# Recognition of a TetR-type protein by a nanobody

A glutamate projected from a target loop, just beyond a leucine-rich stretch of helix, and the starting nanobody (VHH) gathered aromatic, polar and basic side chains around it. The target was an HTH tetR-type domain-containing protein from Bacillales. All structures and binding effects described here were computed, and none was measured.

Target sequence: MSPRVSKEHLKQRRADILEAARQVFIEHGYEHTTMKHVMEAADVSRGGLYQYFSNKEDLFEALLEEGLTEETEDSLEKVESYWSLLMQLLFGEDGSPDTEMDPLAPSKLEFFITGRNDERRRAYGEKRYEMGLRIYDDLIKRGQKSGEFSDRYDSELVARSIITFIDGLALDHAILPDEKVKLKEQSALFVDYLKMALDVSSS

Starting nanobody: QVQLQESGGGLVEAGGSLRLSCLGSGLLSRFLSVGWFRQAPGKEREFVASISFLSGRINYADSVKGRFTISRDNAKNTVYLQMSSLKPEDTAVYYCAGRRRSGERVWGQGTQVTVSS

Predicted starting complex, target first:
């Protein structure tokens, strides 16, 4: 038996496989990706791949967002601006809609749509949707309670519109060339919609 | 309190590649976003890349677009920075940072990347 592999070394090997798999799924989409494609891209044997991932679905789920919605009692102790946090949640570190789409987004959409009649995939998709909904809904609801946001619209409905917008962009990205998606322009317009819905002052 | 630990830094020749890892002592998904920053000697810390955990939006500094890729493995509670086509000007201490829902930024201790010409 070879020398025992450190936990750090095992994490690196798994990460290398996942990065290769990510690129394969971006290039081929979910349906057309095979475990052989991943073995070739990662330069690993069958045994080397299956040691970490039993099948394509396990591999793809490892690439997806999970655990994002874990709550902590102290995460919103002091909030200077709920609007700023919402923009950071939507667009990342600087809160600017001038960002890039995750190139895996079309494959994520394909995974859930093609799995709509698969019990495991449906359950995972519903859990993932509910987790994301709760994060947006909680943030918006707290902004309404603080007086920063109007309570004209139900917070859950606003949160659902955000998720719909995100999913719609993933579809656009799947069927249009990147430059025709108008990602920056659409995102900026959606920010204006949110300002109107939440009655946030223009600046 | 969640602590962040970077690894994967080192010495590499120009044109080479490195992969940095950021591991959290608690779930990284509790952050709004996780990103990478870097600081060269005598310079201010600058943004490199970030990923939003819920929306999936990714942002890169112009100086690294096309050469660096940020990614994550939620099952392993790790965010990665794959660096390729490295240049001497990429030499810096690289920091992982997470943005809490409060707006507070949590920093790792940093890992040194040195790119020789």
């Amino acid at each position: 038996m070879s020398p025992r592999v450190s936990k750090e070394h095992l994490k690196q090997r798994r990460a290398d496989i996942l990065e290769a798999a990510r690129q394969v799924f971006i290039e081929h989409g979910y349906e057309h990706t095979t475990m052989k494609h991943v073995m070739e891209a990662a330069d690993v044997s069958r045994g080397g791949l299956y040691q970490y991932f039993s099948n394509k679905e396990d591999l793809f789920e490892a690439l997806l967002e999970e655990g994002l919605t874990e709550e902590t009692e102290d995460s919103l102790e002091k909030v200077e601006s709920y609007w700023s946090l919402l923009m950071q949640l939507l667009f990342g570190e600087d809160g600017s809609p001038d960002t890039e789409m995750d190139p895996l987004a079309p494959s994520k959409l394909e995974f859930f749509i093609t799995g709509r009649n698969d019990e495991r995939r449906r359950a995972y998709g519903e859990k993932r949707y509910e987790m994301g909904l709760r994060i947006y809904d909680d943030l918006i609801k707290r902004g309404q309670k603080s007086g920063e946001f109007s309570d004209r619209y139900d917070s859950e409905l606003v949160a659902r519109s955000i998720i719909t917008f995100i999913d719609g962009l993933a579809l656009d990205h799947a069927i249009l060339p990147d430059e025709k998606v108008k990602l920056k322009e659409q995102s900026a317009l959606f920010v204006d919609y949110l300002k109107m819905a939440l009655d946030v002052s223009s600046s | 309190q969640v602590q962040l630990q970077e690894s994967g830094g080192g010495l590499v020749e120009a044109g080479g590649s490195l992969r940095l890892s950021c591991l959290g002592s608690g779930l990284l998904s509790r952050f709004l976003s996780v990103g990478w920053f870097r600081q060269a000697p005598g310079k201010e810390r600058e943004f490199v890349a970030s990923i939003s955990f819920l929306s999936g939006r990714i942002n890169y500094a112009d100086s690294v677009k096309g050469r660096f890729t940020i990614s994550r493995d939620n099952a392993k509670n790790t965010v990665y920075l794959q660096m390729s086509s490295l240049k001497p000007e990429d030499t810096a201490v690289y920091y992982c940072a997470g943005r809490r829902r409060s707006g507070e930024r949590v920093w790792g201790q940093g890992t040194q990347v040195t790119v020789s010409s």

Numbering runs sequentially along each chain, without an antibody scheme. The glutamate, target E93, lay against binder F37 and F47 and formed salt bridges with binder R99 and R105. Each trial was compared with the baseline, the best design up to that point.

## 1. S33D

S33D, in CDR1, was predicted to destabilize the complex. The serine had donated a hydrogen bond to target E93, whereas the aspartate variant could not be placed reliably on the target. A carboxylate there would probably repel the glutamate.

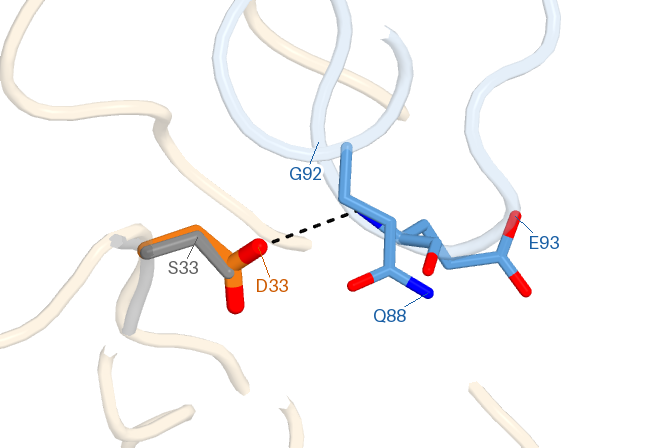
S33D near target Q88, G92 and E93, with the old side chain gray, the new one orange and target residues blue. Here and below, any dashes link polar atoms that lie close in one sampled model; a bond that most other predictions lack is treated as absent in the text.

## 2. S29T

Predicted binding was essentially unchanged by S29T. This CDR1 serine only grazed the target's E66–T69 segment. Threonine rested against target G67, apparently too modest an addition to matter, and serine was retained.

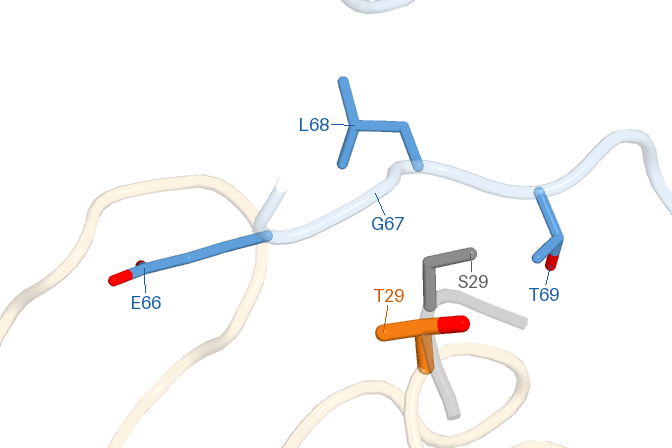
S29T beside target E66, G67, L68 and T69.

## 3. L32M

The CDR1 substitution L32M was predicted to stabilize the complex. Leucine had contacted target L89, while methionine also reached L85 and Q88 along the same helix. Its longer, flexible chain probably followed this largely nonpolar surface more closely. Binder R72 also gained a salt bridge with target E66. M32 entered the baseline.

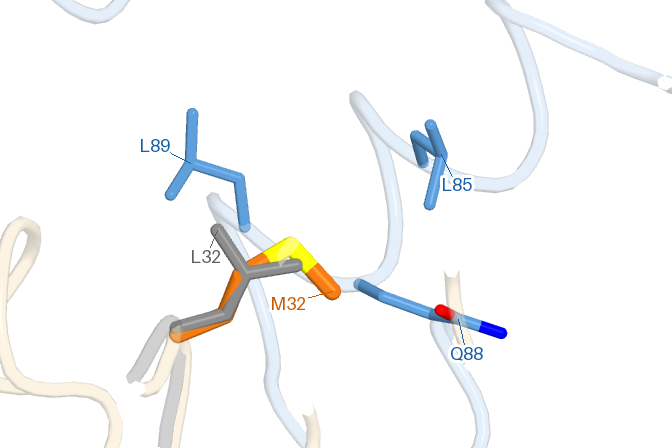
L32M with target L85, Q88 and L89.

## 4. S52Y

With S52Y, the nanobody was predicted to bind far worse. The CDR2 serine had hydrogen-bonded to the backbone of target L89, and no dependable bound arrangement emerged with tyrosine. Although both carry a hydroxyl, tyrosine holds it beyond a ring that probably could not fit so near the target's main chain.

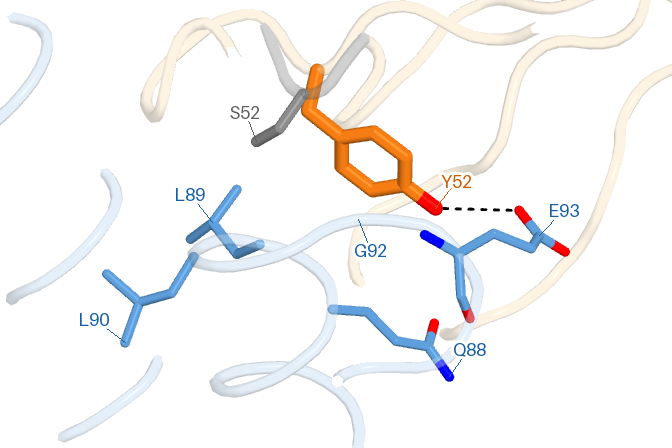
S52Y near target Q88, L89, L90, G92 and E93.

## 5. S29Y

S29Y left the predicted stability about where it was. Like threonine, tyrosine turned a glancing approach into contact with target G67. Binder R100 gained a salt bridge with target D74, while binder N74 and S102 lost contact with target E66 and S75, respectively. Position 29 appeared tolerant of size, and the baseline kept serine.

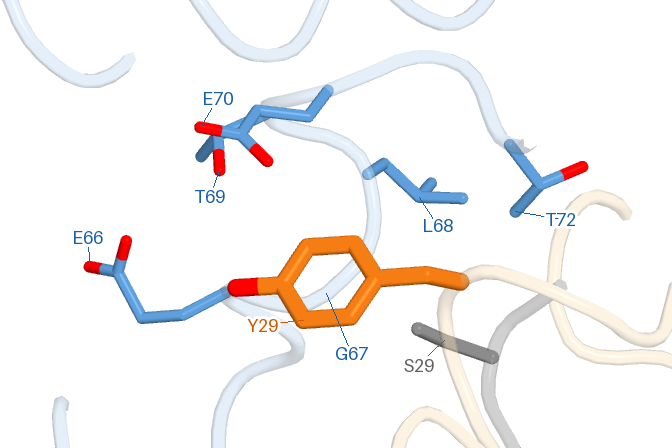
S29Y beside the target segment E66–E70 and T72.

## 6. I58L

The variant carrying I58L, in CDR2, was predicted to bind better and became the baseline. Both isomers made a main-chain hydrogen bond with target E100, but side-chain contact moved from target D102 to E100 itself. Binder N59 also came against target T99, and binder R100 paired with target D74, while binder S102 left target S75. Moving the branch away from the backbone may have let CDR2 settle more comfortably along the target loop.

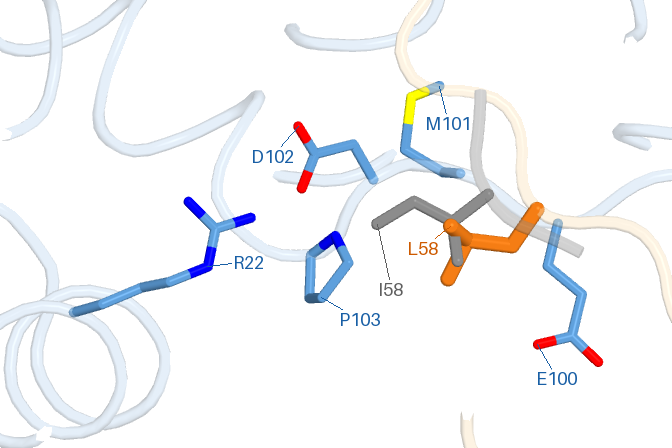
I58L with target R22 and E100–P103.

## 7. G103R

A large destabilization was predicted for G103R, in CDR3. Glycine had only brushed target L85, and arginine added a hydrogen bond to target S84. Elsewhere, however, binder S50, K65 and R100 lost contacts with target E93, D98 and D74, respectively, while the framework made new ones with target R14 and D16. Such scattered changes suggested that accommodating arginine shifted the whole nanobody.

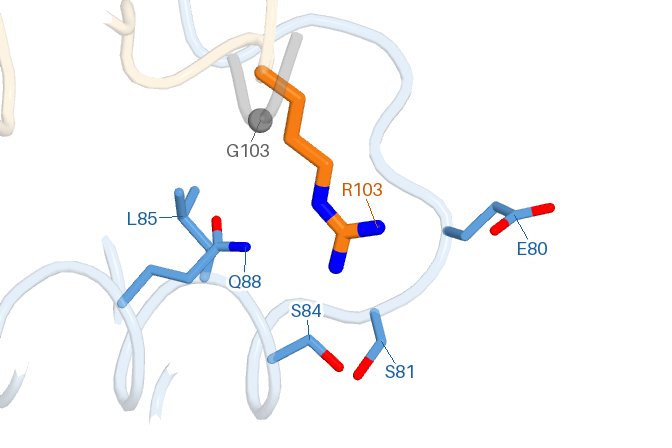
G103R near target E80, S81, S84, L85 and Q88.

## 8. S55F

S55F, in CDR2, was predicted to destabilize the complex severely. Serine had nestled against target L90 and hydrogen-bonded to its backbone. Phenylalanine gave up both interactions and lay against target Y136 and I166. The new hydrophobic contacts apparently could not compensate for the lost hydroxyl and added bulk.

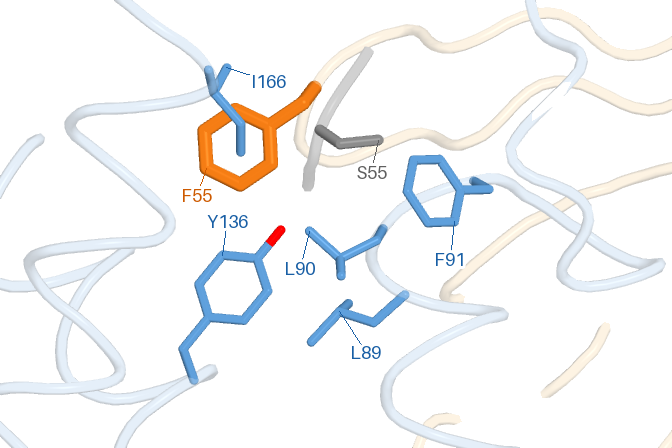
S55F among target L89, L90, F91, Y136 and I166.

## 9. M32F

The M32F variant was predicted to bind much worse. The ring retained methionine's contacts with target L85 and L89 but not Q88, and the salt bridge from binder R100 to target D74 disappeared. Leucine had also missed Q88, suggesting that this helix suited a long, pliable chain better than a branched or rigid one.

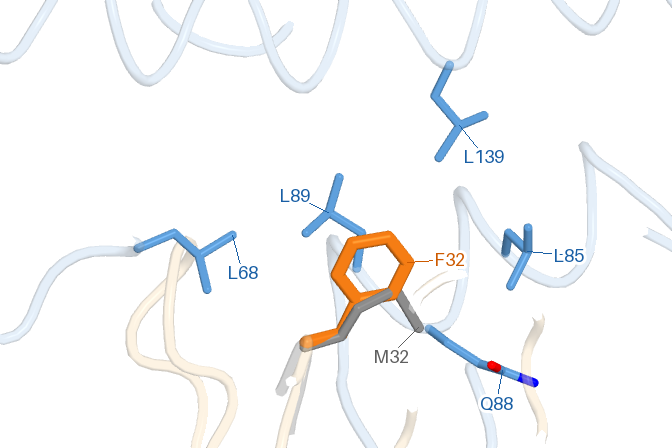
M32F with target L68, L85, Q88, L89 and L139.

## 10. S55M

Predicted stability fell sharply with S55M. Methionine touched target L90, F91, F165 and I166 but could not replace serine's hydrogen bond to the L90 backbone. Neighboring binder S52 and L54 also lost their hold on target L89. Since both a ring and a flexible chain fared poorly, position 55 probably needed a small hydrogen-bond donor.

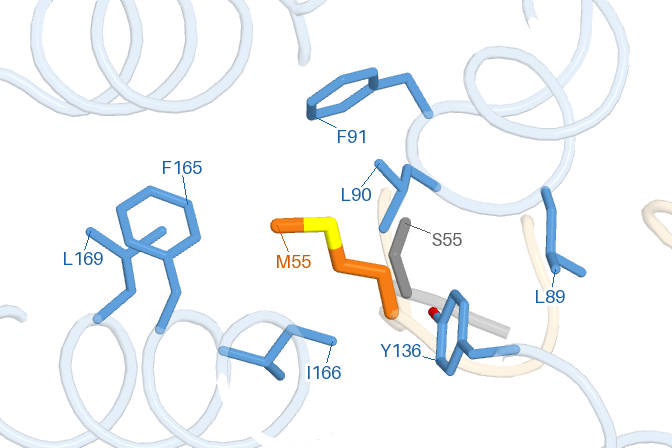
S55M among target L89, L90, F91, Y136, F165, I166 and L169.

## 11. L58V

L58V was predicted to make binding far worse. Valine preserved both the main-chain hydrogen bond and the side-chain contact with target E100, although binder K65 lost its salt bridge with target D98. These contacts hardly explained so large an effect. Valine and isoleucine both branch at the beta carbon, which may suit this position less well than leucine's shape.

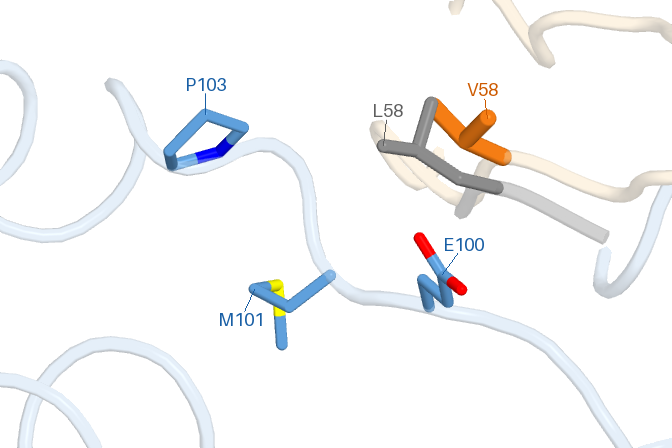
L58V with target E100, M101 and P103.

## 12. S50I

The complex was predicted to be strongly destabilized by S50I, in CDR2. Serine had hydrogen-bonded to the backbone of target E93, and the isoleucine variant had no well-defined binding mode. A branched hydrocarbon would remove that bond and probably crowd the loop carrying the glutamate.

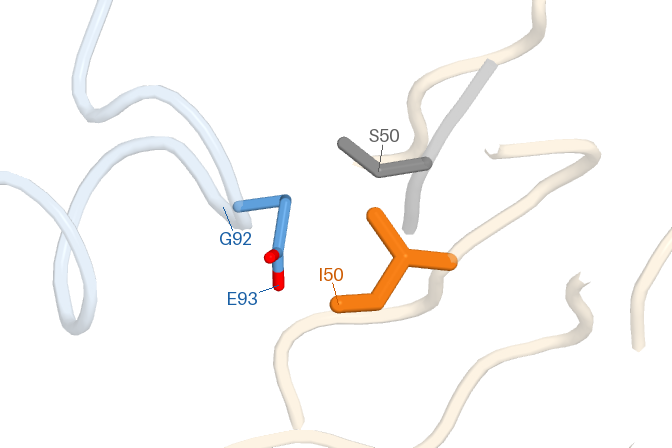
S50I beside target G92 and E93.

## 13. R57P

For R57P, also in CDR2, much worse binding was predicted. Arginine had lain against target F91 and T99 and hydrogen-bonded to T99 and S187. With proline, the position of the nanobody became uncertain. Proline lacks the reach to cover F91 and may have distorted the backbone beside binder L58.

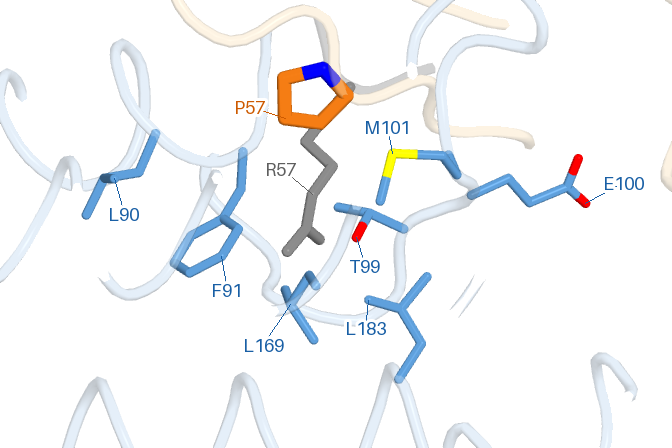
R57P near target L90, F91, T99–M101, L169 and L183.

## 14. R57F

R57F was predicted to stabilize the complex greatly. Phenylalanine forfeited arginine's hydrogen bonds but kept contact with target F91 and T99 and added L90, M101, I166 and L169. This mostly hydrophobic pocket probably rewarded a large nonpolar ring, which could fill it without burying a charge. Binder K76 also gained a salt bridge with target E19. F57 was carried forward.

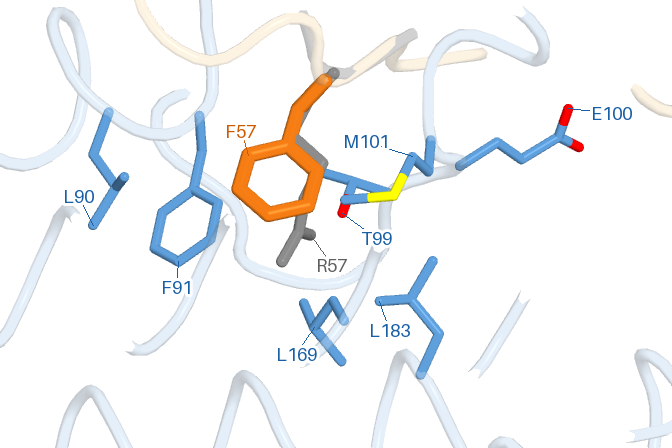
R57F among target L90, F91, T99–M101, L169 and L183.

## 15. R100P

The nanobody was predicted to bind worse with R100P, in CDR3. Arginine had formed a salt bridge with target D74, whereas proline made no persistent target contact. Both the missing charge and a stiffer loop may have contributed, and arginine was retained.

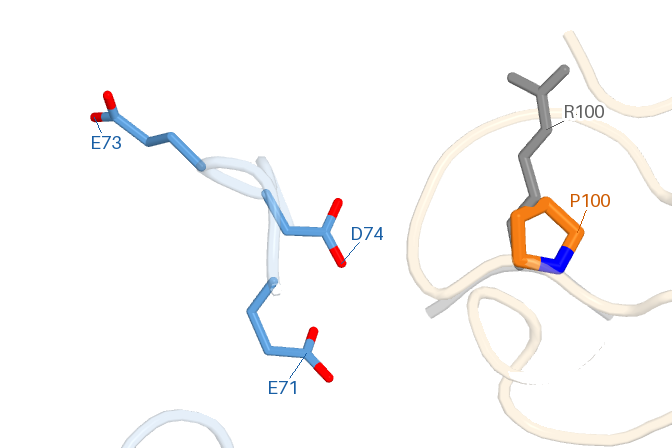
R100P near target E71, E73 and D74.

## What the target asks of a binder

The best design combined L32M/R57F/I58L and was predicted to bind far better than the starting nanobody, with a confidently modelled interface.

Final nanobody: QVQLQESGGGLVEAGGSLRLSCLGSGLLSRFMSVGWFRQAPGKEREFVASISFLSGFLNYADSVKGRFTISRDNAKNTVYLQMSSLKPEDTAVYYCAGRRRSGERVWGQGTQVTVSS

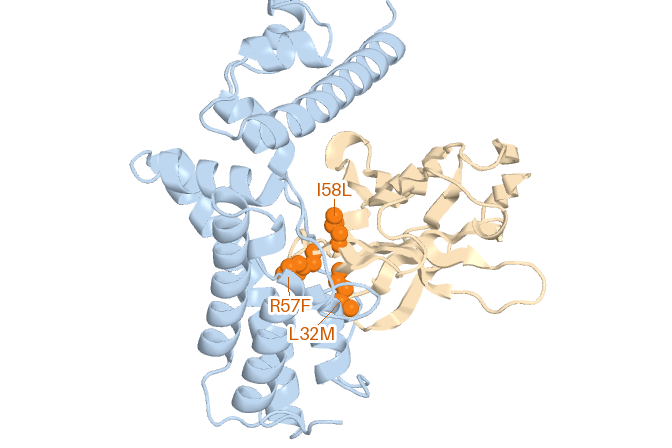
The final complex, with the target pale blue, the binder pale orange and side chains that differ from the start as orange spheres.

The predictions favored hydrophobic side chains matched to their surroundings: an aromatic ring at binder position 57 for the pocket around target F91, flexible methionine at 32 along target L85–L89, and leucine at 58 beside target E100. Binder S50, S52 and S55 were best left small and polar, bonding to the backbone of target E93, L89 and L90, respectively.

Basic residues complemented the target's acidic loops, with binder R100 meeting D74 and the untested R99 and R105 meeting E93. Binder position 29 tolerated both replacements without benefit.

The predictions argued against an acid at binder position 33, bulk at 50, 52, 55 or 103, phenylalanine at 32, valine at 58, and proline at 57 or 100. Added contacts were poor compensation when a hydrogen bond to the target's backbone was lost.